# A nanobody against a PepSY domain-containing protein

The target is a PepSY domain-containing protein from Gammaproteobacteria, possibly a single domain of it, and the binder is a 112-residue nanobody.

Target sequence: MIKQSLLVLLTALASTQALASAKCEEHPEAERLHPLEMQKKIVNEYGFAIKKFQNSGNCYEIYGWGLNDDKSKYVQIEVYFDTKTGAIVKKEIED

Starting nanobody: EVQLVESGGGLVQAGGSLRLSCVASGIIFPATPLAWYRQPPGNERDWVATIAGGRTLYADSVKGRFTVSRDNAKNTLYLQMNSLEPEDTATYYCWDFFNEIWGQGTLVTVSS

The two are predicted to dock like this:
Amino acid sequence: MIKQSLLVLLTALASTQALASAKCEEHPEAERLHPLEMQKKIVNEYGFAIKKFQNSGNCYEIYGWGLNDDKSKYVQIEVYFDTKTGAIVKKEIED
Amino acid sequence: EVQLVESGGGLVQAGGSLRLSCVASGIIFPATPLAWYRQPPGNERDWVATIAGGRTLYADSVKGRFTVSRDNAKNTLYLQMNSLEPEDTATYYCWDFFNEIWGQGTLVTVSS
């Protein structure tokens, strides 16, 4: 009876694991790269083409295109960046 | 509506040069990543070159021979092709990454 309410709380804690998909370090807003500067870095330094740029949890995130491993073609990618350093935290190929 | 129109294709002898143009409409040209692809007869479409922001990227097979550039005032993407080889024979397309559209293509034939 009362113990079933505790199981509901445990399942609510399990939903916080879905929020852990935001794997970037949290930075105060004043320490973050400005979004325009981040997008310039993404294009000019990483060579990605940007379709969409957004905040995603503690990350900057893009959907776009980048060269595959052997540099023979562009593939669709999703990439997460640290908001202070602009370093790649996670890169996924969606093709 | 976004449109890409390629031109400048034709017949050229091996070792020659050719300049392709791609006129874009309906886009904010300086911000849009654009690319050249080519489709050799009977083959799949292959990436050639990309221009995005201040960066240009080239397929290994064309490095040192091809140069991609853009003229923002004319909304035009260029491909300068030098030292052409018979294997460069293809229909050349421009591609808009943001809008995911192709142009109609322009045929380049390199004779030996």

Residues are numbered sequentially along each chain, not by an antibody scheme. Nothing here is measured: all structures and binding effects are computed predictions.

The nanobody's CDR2 lies by the target's helix residue Asn44 and the loop that follows. Pro33 of CDR1 rests on target Ala49, while Phe97 and Glu100 of CDR3 meet the strands carrying target Lys51, Trp65 and Tyr74. In the framework, Trp47 covers target Leu67 and Tyr74. Each mutant is compared with the baseline, the best design so far, beginning with this one.

## CDR2 at the helix and CDR3 on the strands

The first mutant is A52G/R55P. Binder Ala52 grazes target Val43 and Asn44, while Arg55 lies against Asn44 and Gly47 and hydrogen-bonds to the Glu45 backbone. By the model, this mutant is less likely to bind, and it has no reliable pose. Glycine loosens a backbone and proline constrains it, so either could distort CDR2.

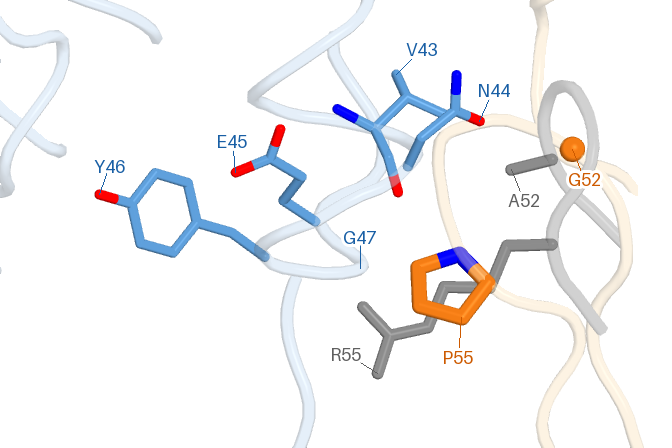
A52G/R55P laid onto the baseline pose near target Val43 to Gly47, with old side chains gray, new ones orange and target residues blue. Throughout, dashed lines are the polar contacts of just the one model drawn; a bond that most other predictions lack is treated as absent in the text.

G53T/F97Y changes binder Gly53, which brushes target Val43 and Asn44, and Phe97, which sits against Ala49, Trp65 and Tyr74. The predicted chance of binding falls, with no clear placement. A hydroxyl may suit that largely nonpolar patch poorly, or threonine may strain CDR2.

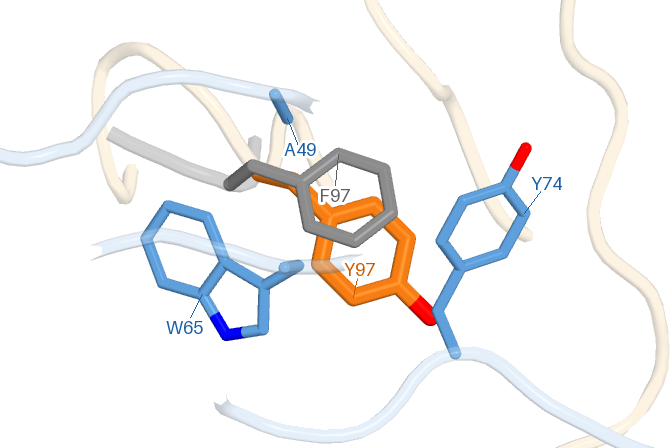
F97Y beside target Ala49, Trp65 and Tyr74.

F97V alters only the binder ring that meets target Ala49, Trp65 and Tyr74. The model rates binding less likely and cannot settle on a pose. Valine is hydrophobic too, but probably too short to span this patch.

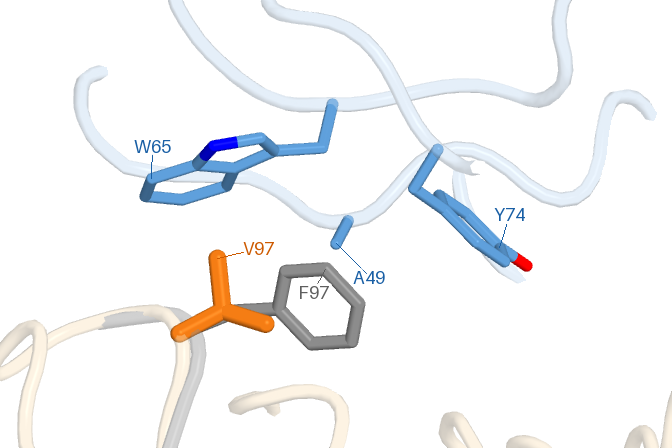
F97V laid onto the baseline pose, with target Ala49, Trp65 and Tyr74.

R55Q/F97V combines that swap with a replacement for the arginine bonded to the target's Glu45 backbone. This mutant is also less likely to bind in the model, and lacks a dependable pose. Valine could explain that alone, so little is learned about glutamine.

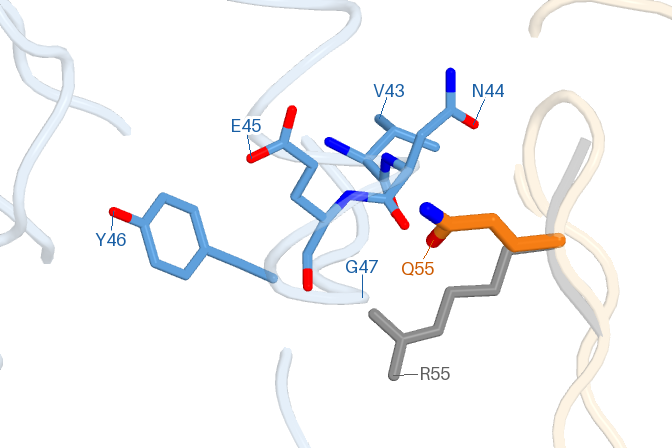
R55Q laid onto the baseline pose, with target Val43 to Gly47.

R55H/F97I revisits the same residues, one by the target helix and one on the strands. Binding becomes less likely, by the model, and no convincing complex forms. Isoleucine lacks the flat face that phenylalanine offers the target's rings, though histidine may share responsibility.

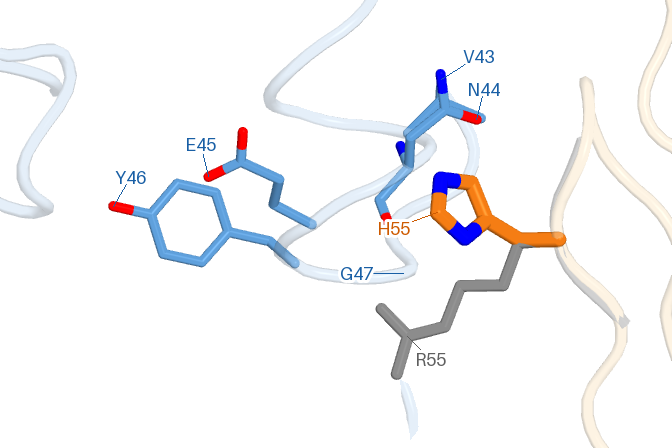
R55H laid onto the baseline pose, with target Val43 to Gly47.

E100A trims the binder glutamate that forms a salt bridge with target Lys51 and leans on Trp65. The model finds the mutant less likely to bind and its position uncertain. Alanine has neither the charge nor the reach, and either loss might matter.

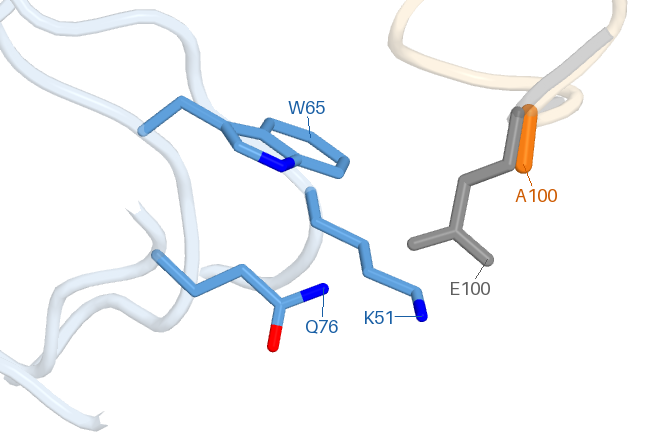
E100A laid onto the baseline pose, with target Lys51, Trp65 and Gln76.

G53N/E100Y replaces the glycine near target Val43 and Asn44 along with the glutamate paired with Lys51. Predicted binding is again less likely, without a trustworthy pose. An aromatic ring may be no substitute for the acid, but the asparagine's effect cannot be separated.

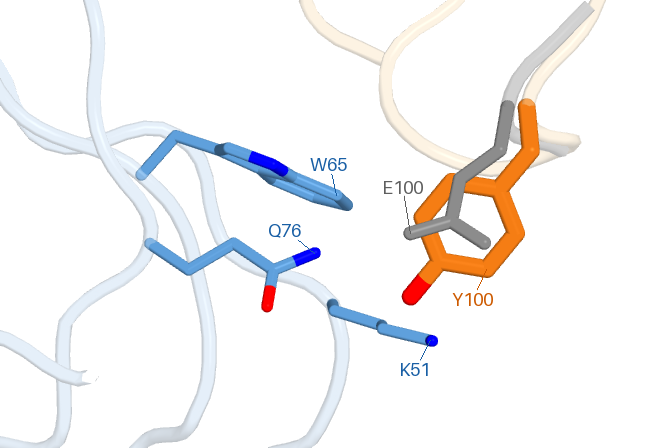
E100Y laid onto the baseline pose, with target Lys51, Trp65 and Gln76.

## Around target Val43 and Ala49

In P33R/G53V, the binder exchanges the proline on target Ala49 and the glycine beside the helix. The result is less likely to bind, by the model, which offers no firm pose. Arginine would bring charge to a nonpolar spot, and valine may not fit the backbone shape that glycine allows.

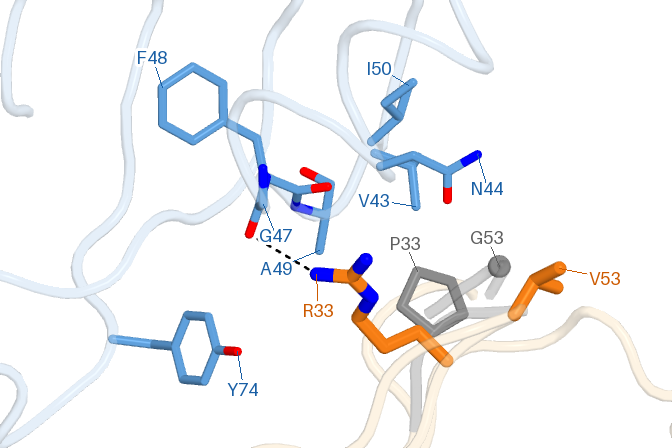
P33R/G53V near target Val43, Asn44, Ala49 and Tyr74.

P33L changes just the proline resting on target Ala49. The model judges this mutant more likely to bind, and it becomes the baseline. Leu33 keeps Ala49 and also reaches Val43, while binder Arg55 slips off target Gly47. The added hydrophobic contact is the probable source of the gain.

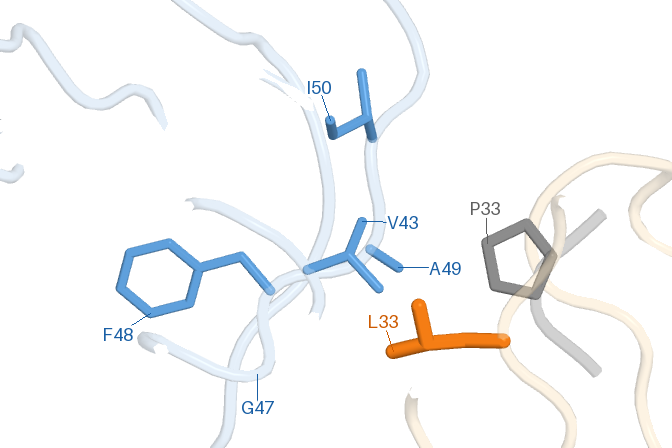
P33L with target Val43 and Gly47 to Ile50.

On this Leu33 baseline, A52N/R55Y replaces the alanine grazing target Val43 and Asn44 and the arginine bonded to the Glu45 backbone. Binding is far less likely in the model, and no pose is well supported. Bulkier side chains may crowd the space near Val43, which Leu33 now also occupies.

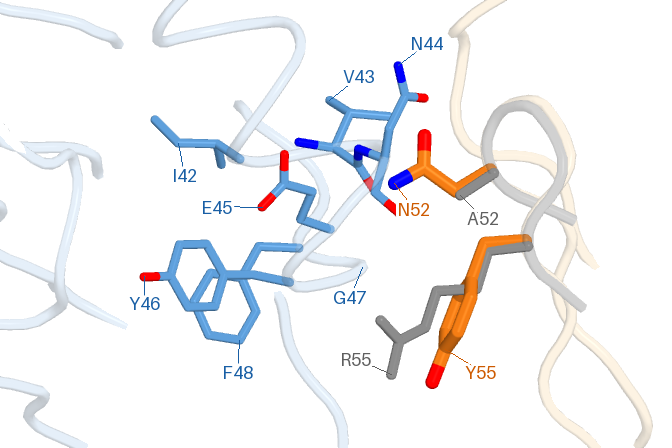
A52N/R55Y laid onto the baseline pose, with target Ile42 to Phe48.

L33S/F97L swaps the leucine on target Val43 and Ala49 and the phenylalanine on Ala49, Trp65 and Tyr74. The modelled likelihood of binding drops sharply, leaving no clear pose. Both swaps shrink the nonpolar surface around Ala49, a plausible cause.

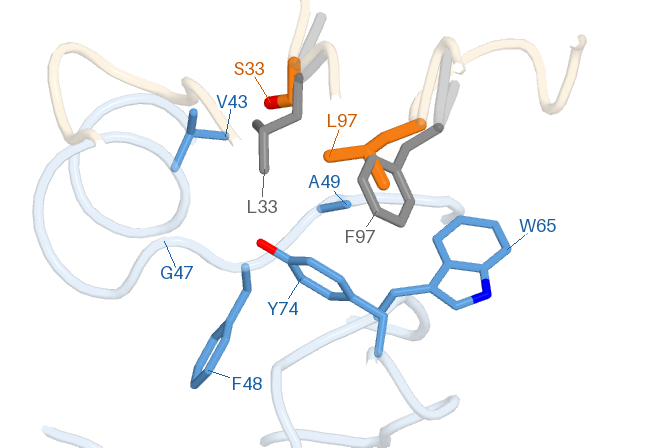
L33S/F97L laid onto the baseline pose, with target Val43, Ala49, Trp65 and Tyr74.

A52N/F98W changes two lightly engaged binder residues, Ala52 near target Val43 and Asn44, and Phe98 at the edge of Ile50. By the model, it is much less likely to bind and cannot be placed reliably. Like A52N/R55Y, it puts Asn52 alongside Leu33, which makes that combination suspect.

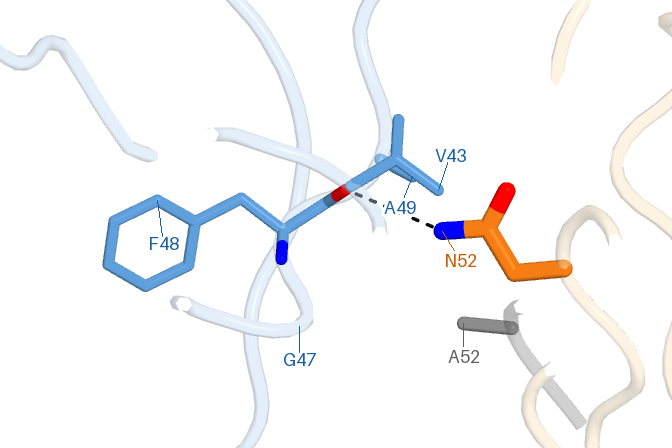
A52N with target Val43, Gly47, Phe48 and Ala49.

L33P/A52N returns the leucine on target Val43 and Ala49 to proline and again replaces the alanine beside the helix. This mutant is far more likely to bind, by the model, and is the new baseline. Pro33 rests on Ala49, while Asn52 lies against Val43 and hydrogen-bonds to the target's Phe48 backbone.

The pose shifts as well. Framework Tyr37 now meets target Lys73 and bonds to the Tyr74 backbone, binder Trp47 reaches target Lys71, and the salt bridge from Glu100 to Lys51 is lost. Since this mutant differs from the start only by A52N, asparagine earns the credit for the gain over that design. Leu33 and Asn52 both reach for Val43, so they may have competed for room in the earlier mutants.

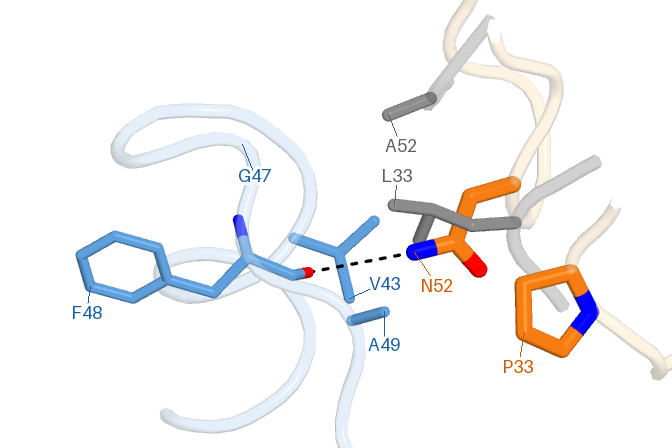
L33P/A52N with target Val43, Gly47, Phe48 and Ala49.

## Target Tyr74 and the surrounding contacts

L57M/F97S alters binder Leu57, which skims target Gly47 and Tyr74, and Phe97, still on Ala49, Trp65 and Tyr74. The model makes binding far less likely and finds no secure pose. A small, polar serine would leave that patch uncovered, consistent with the F97V result, although methionine is not tested separately.

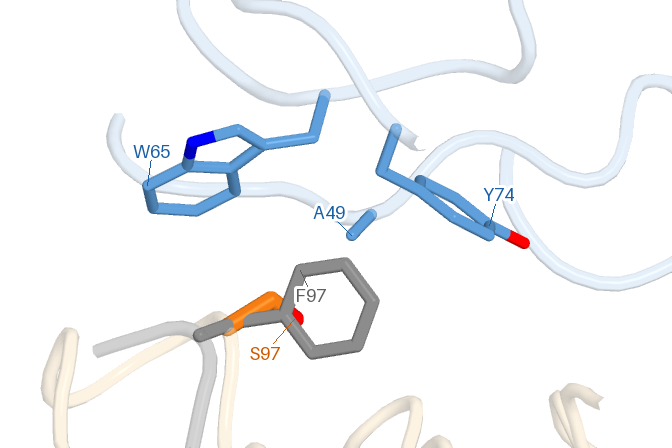
F97S with target Ala49, Trp65 and Tyr74.

N52G/L57A shortens the asparagine engaging target Val43 and Phe48 and the leucine skimming Gly47 and Tyr74. A steep fall in the predicted chance of binding follows. Gly52 only brushes Val43 and Asn44, and Ala57 makes no lasting contact. The pose shifts, and the framework loses the contacts it gained along with Asn52, suggesting that asparagine helps set the binding angle.

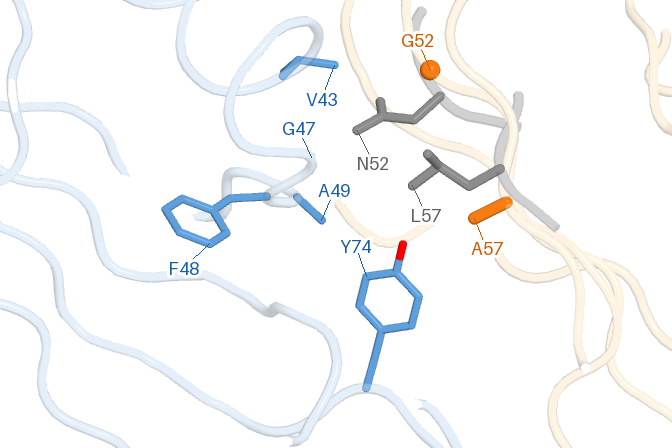
N52G/L57A with target Val43, Gly47 to Ala49, and Tyr74.

T50L/F98M replaces binder Thr50, which in this baseline both touches and hydrogen-bonds to target Tyr74, and Phe98, now against Trp65. The mutant is much less likely to bind in the model, with no credible pose. Leucine cannot make the side-chain hydrogen bond and methionine has no ring, so either may be costly.

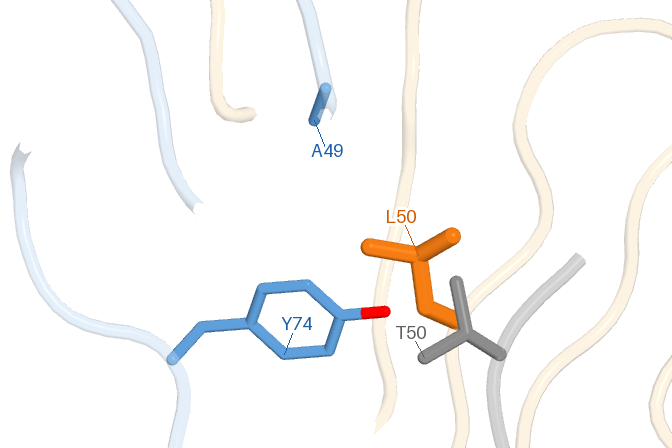
T50L with target Ala49 and Tyr74.

## The outer positions of the CDRs

F29S/A31F changes CDR1 residues that have no consistent contact with the target. By the model, binding is far less likely. Neither new residue engages the target. Binder Arg55 regains target Gly47 and Glu100 regains its salt bridge, but Tyr37 loses Lys73 and Tyr74, and Trp47 loses a backbone hydrogen bond with target Ser72. The effect seems indirect, perhaps through the shape of CDR1, and the salt bridge does not make up for it.

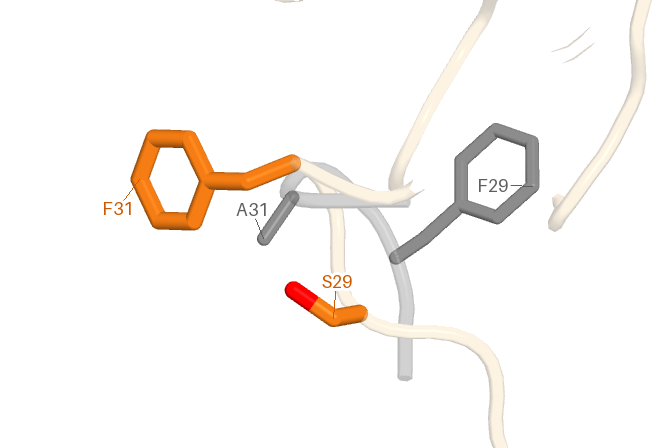
F29S/A31F, with the old binder laid onto the new pose and no target residue close enough to draw.

N52G/N99E removes the side chain on target Val43 and Phe48 and changes binder Asn99, which has no stable contact. The model considers this mutant far less likely to bind and leaves its pose unresolved. Losing Asn52 is the likelier cause, as in N52G/L57A, though the added charge could contribute.

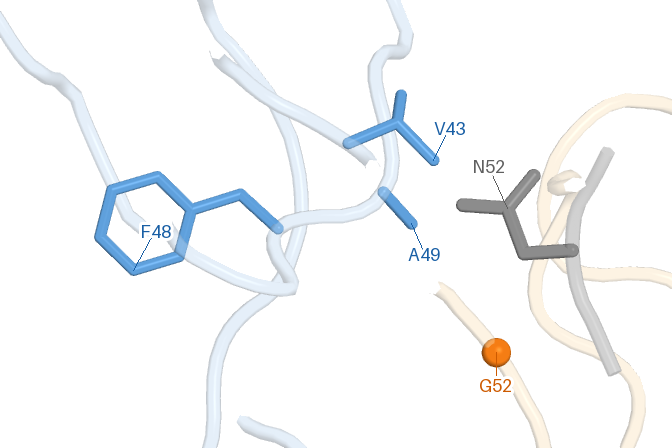
N52G with target Val43, Phe48 and Ala49.

R55Y/F98W swaps binder Arg55, which now touches target Asn44 and bonds to its backbone, and Phe98, which lies on Trp65. This mutant is more likely to bind, by the model, and becomes the baseline. Tyr55 spreads over Val43, Asn44 and Gly47. Trp98 keeps Trp65 and hydrogen-bonds to the target's Ile50 backbone, which a phenylalanine side chain cannot do.

Binder Glu100 recovers its salt bridge with Lys51 but gives up a hydrogen bond to target Gln76, and Asn52 loses its bond to Phe48. Broader ring contacts and the new hydrogen bond may explain the gain, but neither swap is isolated. Both appeared in much poorer mutants carrying Leu33 with Asn52, which fits the idea that this pairing was the obstacle.

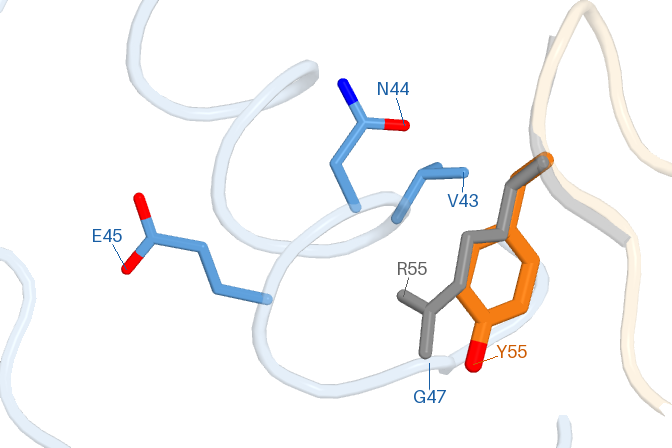
R55Y with target Val43, Asn44, Glu45 and Gly47.

## What this target wants from a binder

The best design overall is A52N/R55Y/F98W relative to the start. By the model, it is far more likely to bind than the starting nanobody, and its interface is predicted with confidence.

Final nanobody: EVQLVESGGGLVQAGGSLRLSCVASGIIFPATPLAWYRQPPGNERDWVATINGGYTLYADSVKGRFTVSRDNAKNTLYLQMNSLEPEDTATYYCWDFWNEIWGQGTLVTVSS

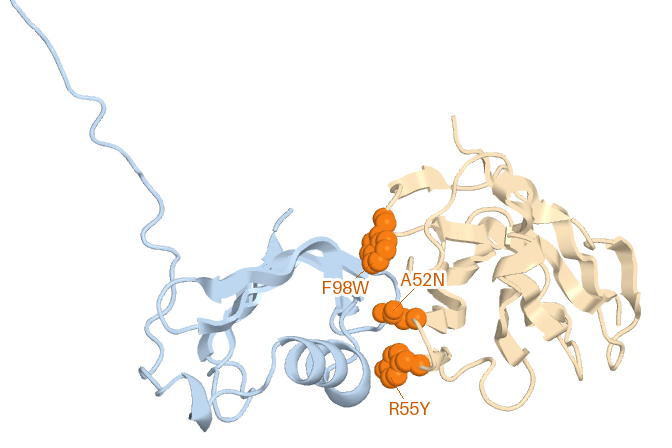
The whole final complex, with the target pale blue, the binder pale orange and the side chains that differ from the start as orange spheres.

On the target's strands, the predictions favor aromatic cover. Binder Phe97 spans Ala49, Trp65 and Tyr74, and every mutant replacing it does worse, though only valine is tested alone. Trp98 offers a ring to Trp65 and a hydrogen-bond donor to the Ile50 backbone. Glutamate is preferred at binder position 100, beside Lys51 and Trp65, although its salt bridge comes and goes without tracking the outcome.

At the target's helix, the predictions favor Asn52 against Val43, with a compact Pro33 on Ala49 and the broad ring of Tyr55 across Val43, Asn44 and Gly47. Around target Leu67 and Lys71 to Tyr74, they favor keeping binder Tyr37, Trp47 and Thr50, which combine packing with hydrogen bonds.

The predictions argue against shrinking Phe97, removing the acid at 100, putting glycine at 52 or combining Leu33 with Asn52. More tentatively, because the evidence comes from paired swaps, they also favor leaving Gly53 and the outer CDR1 residues Phe29 and Ala31 unchanged.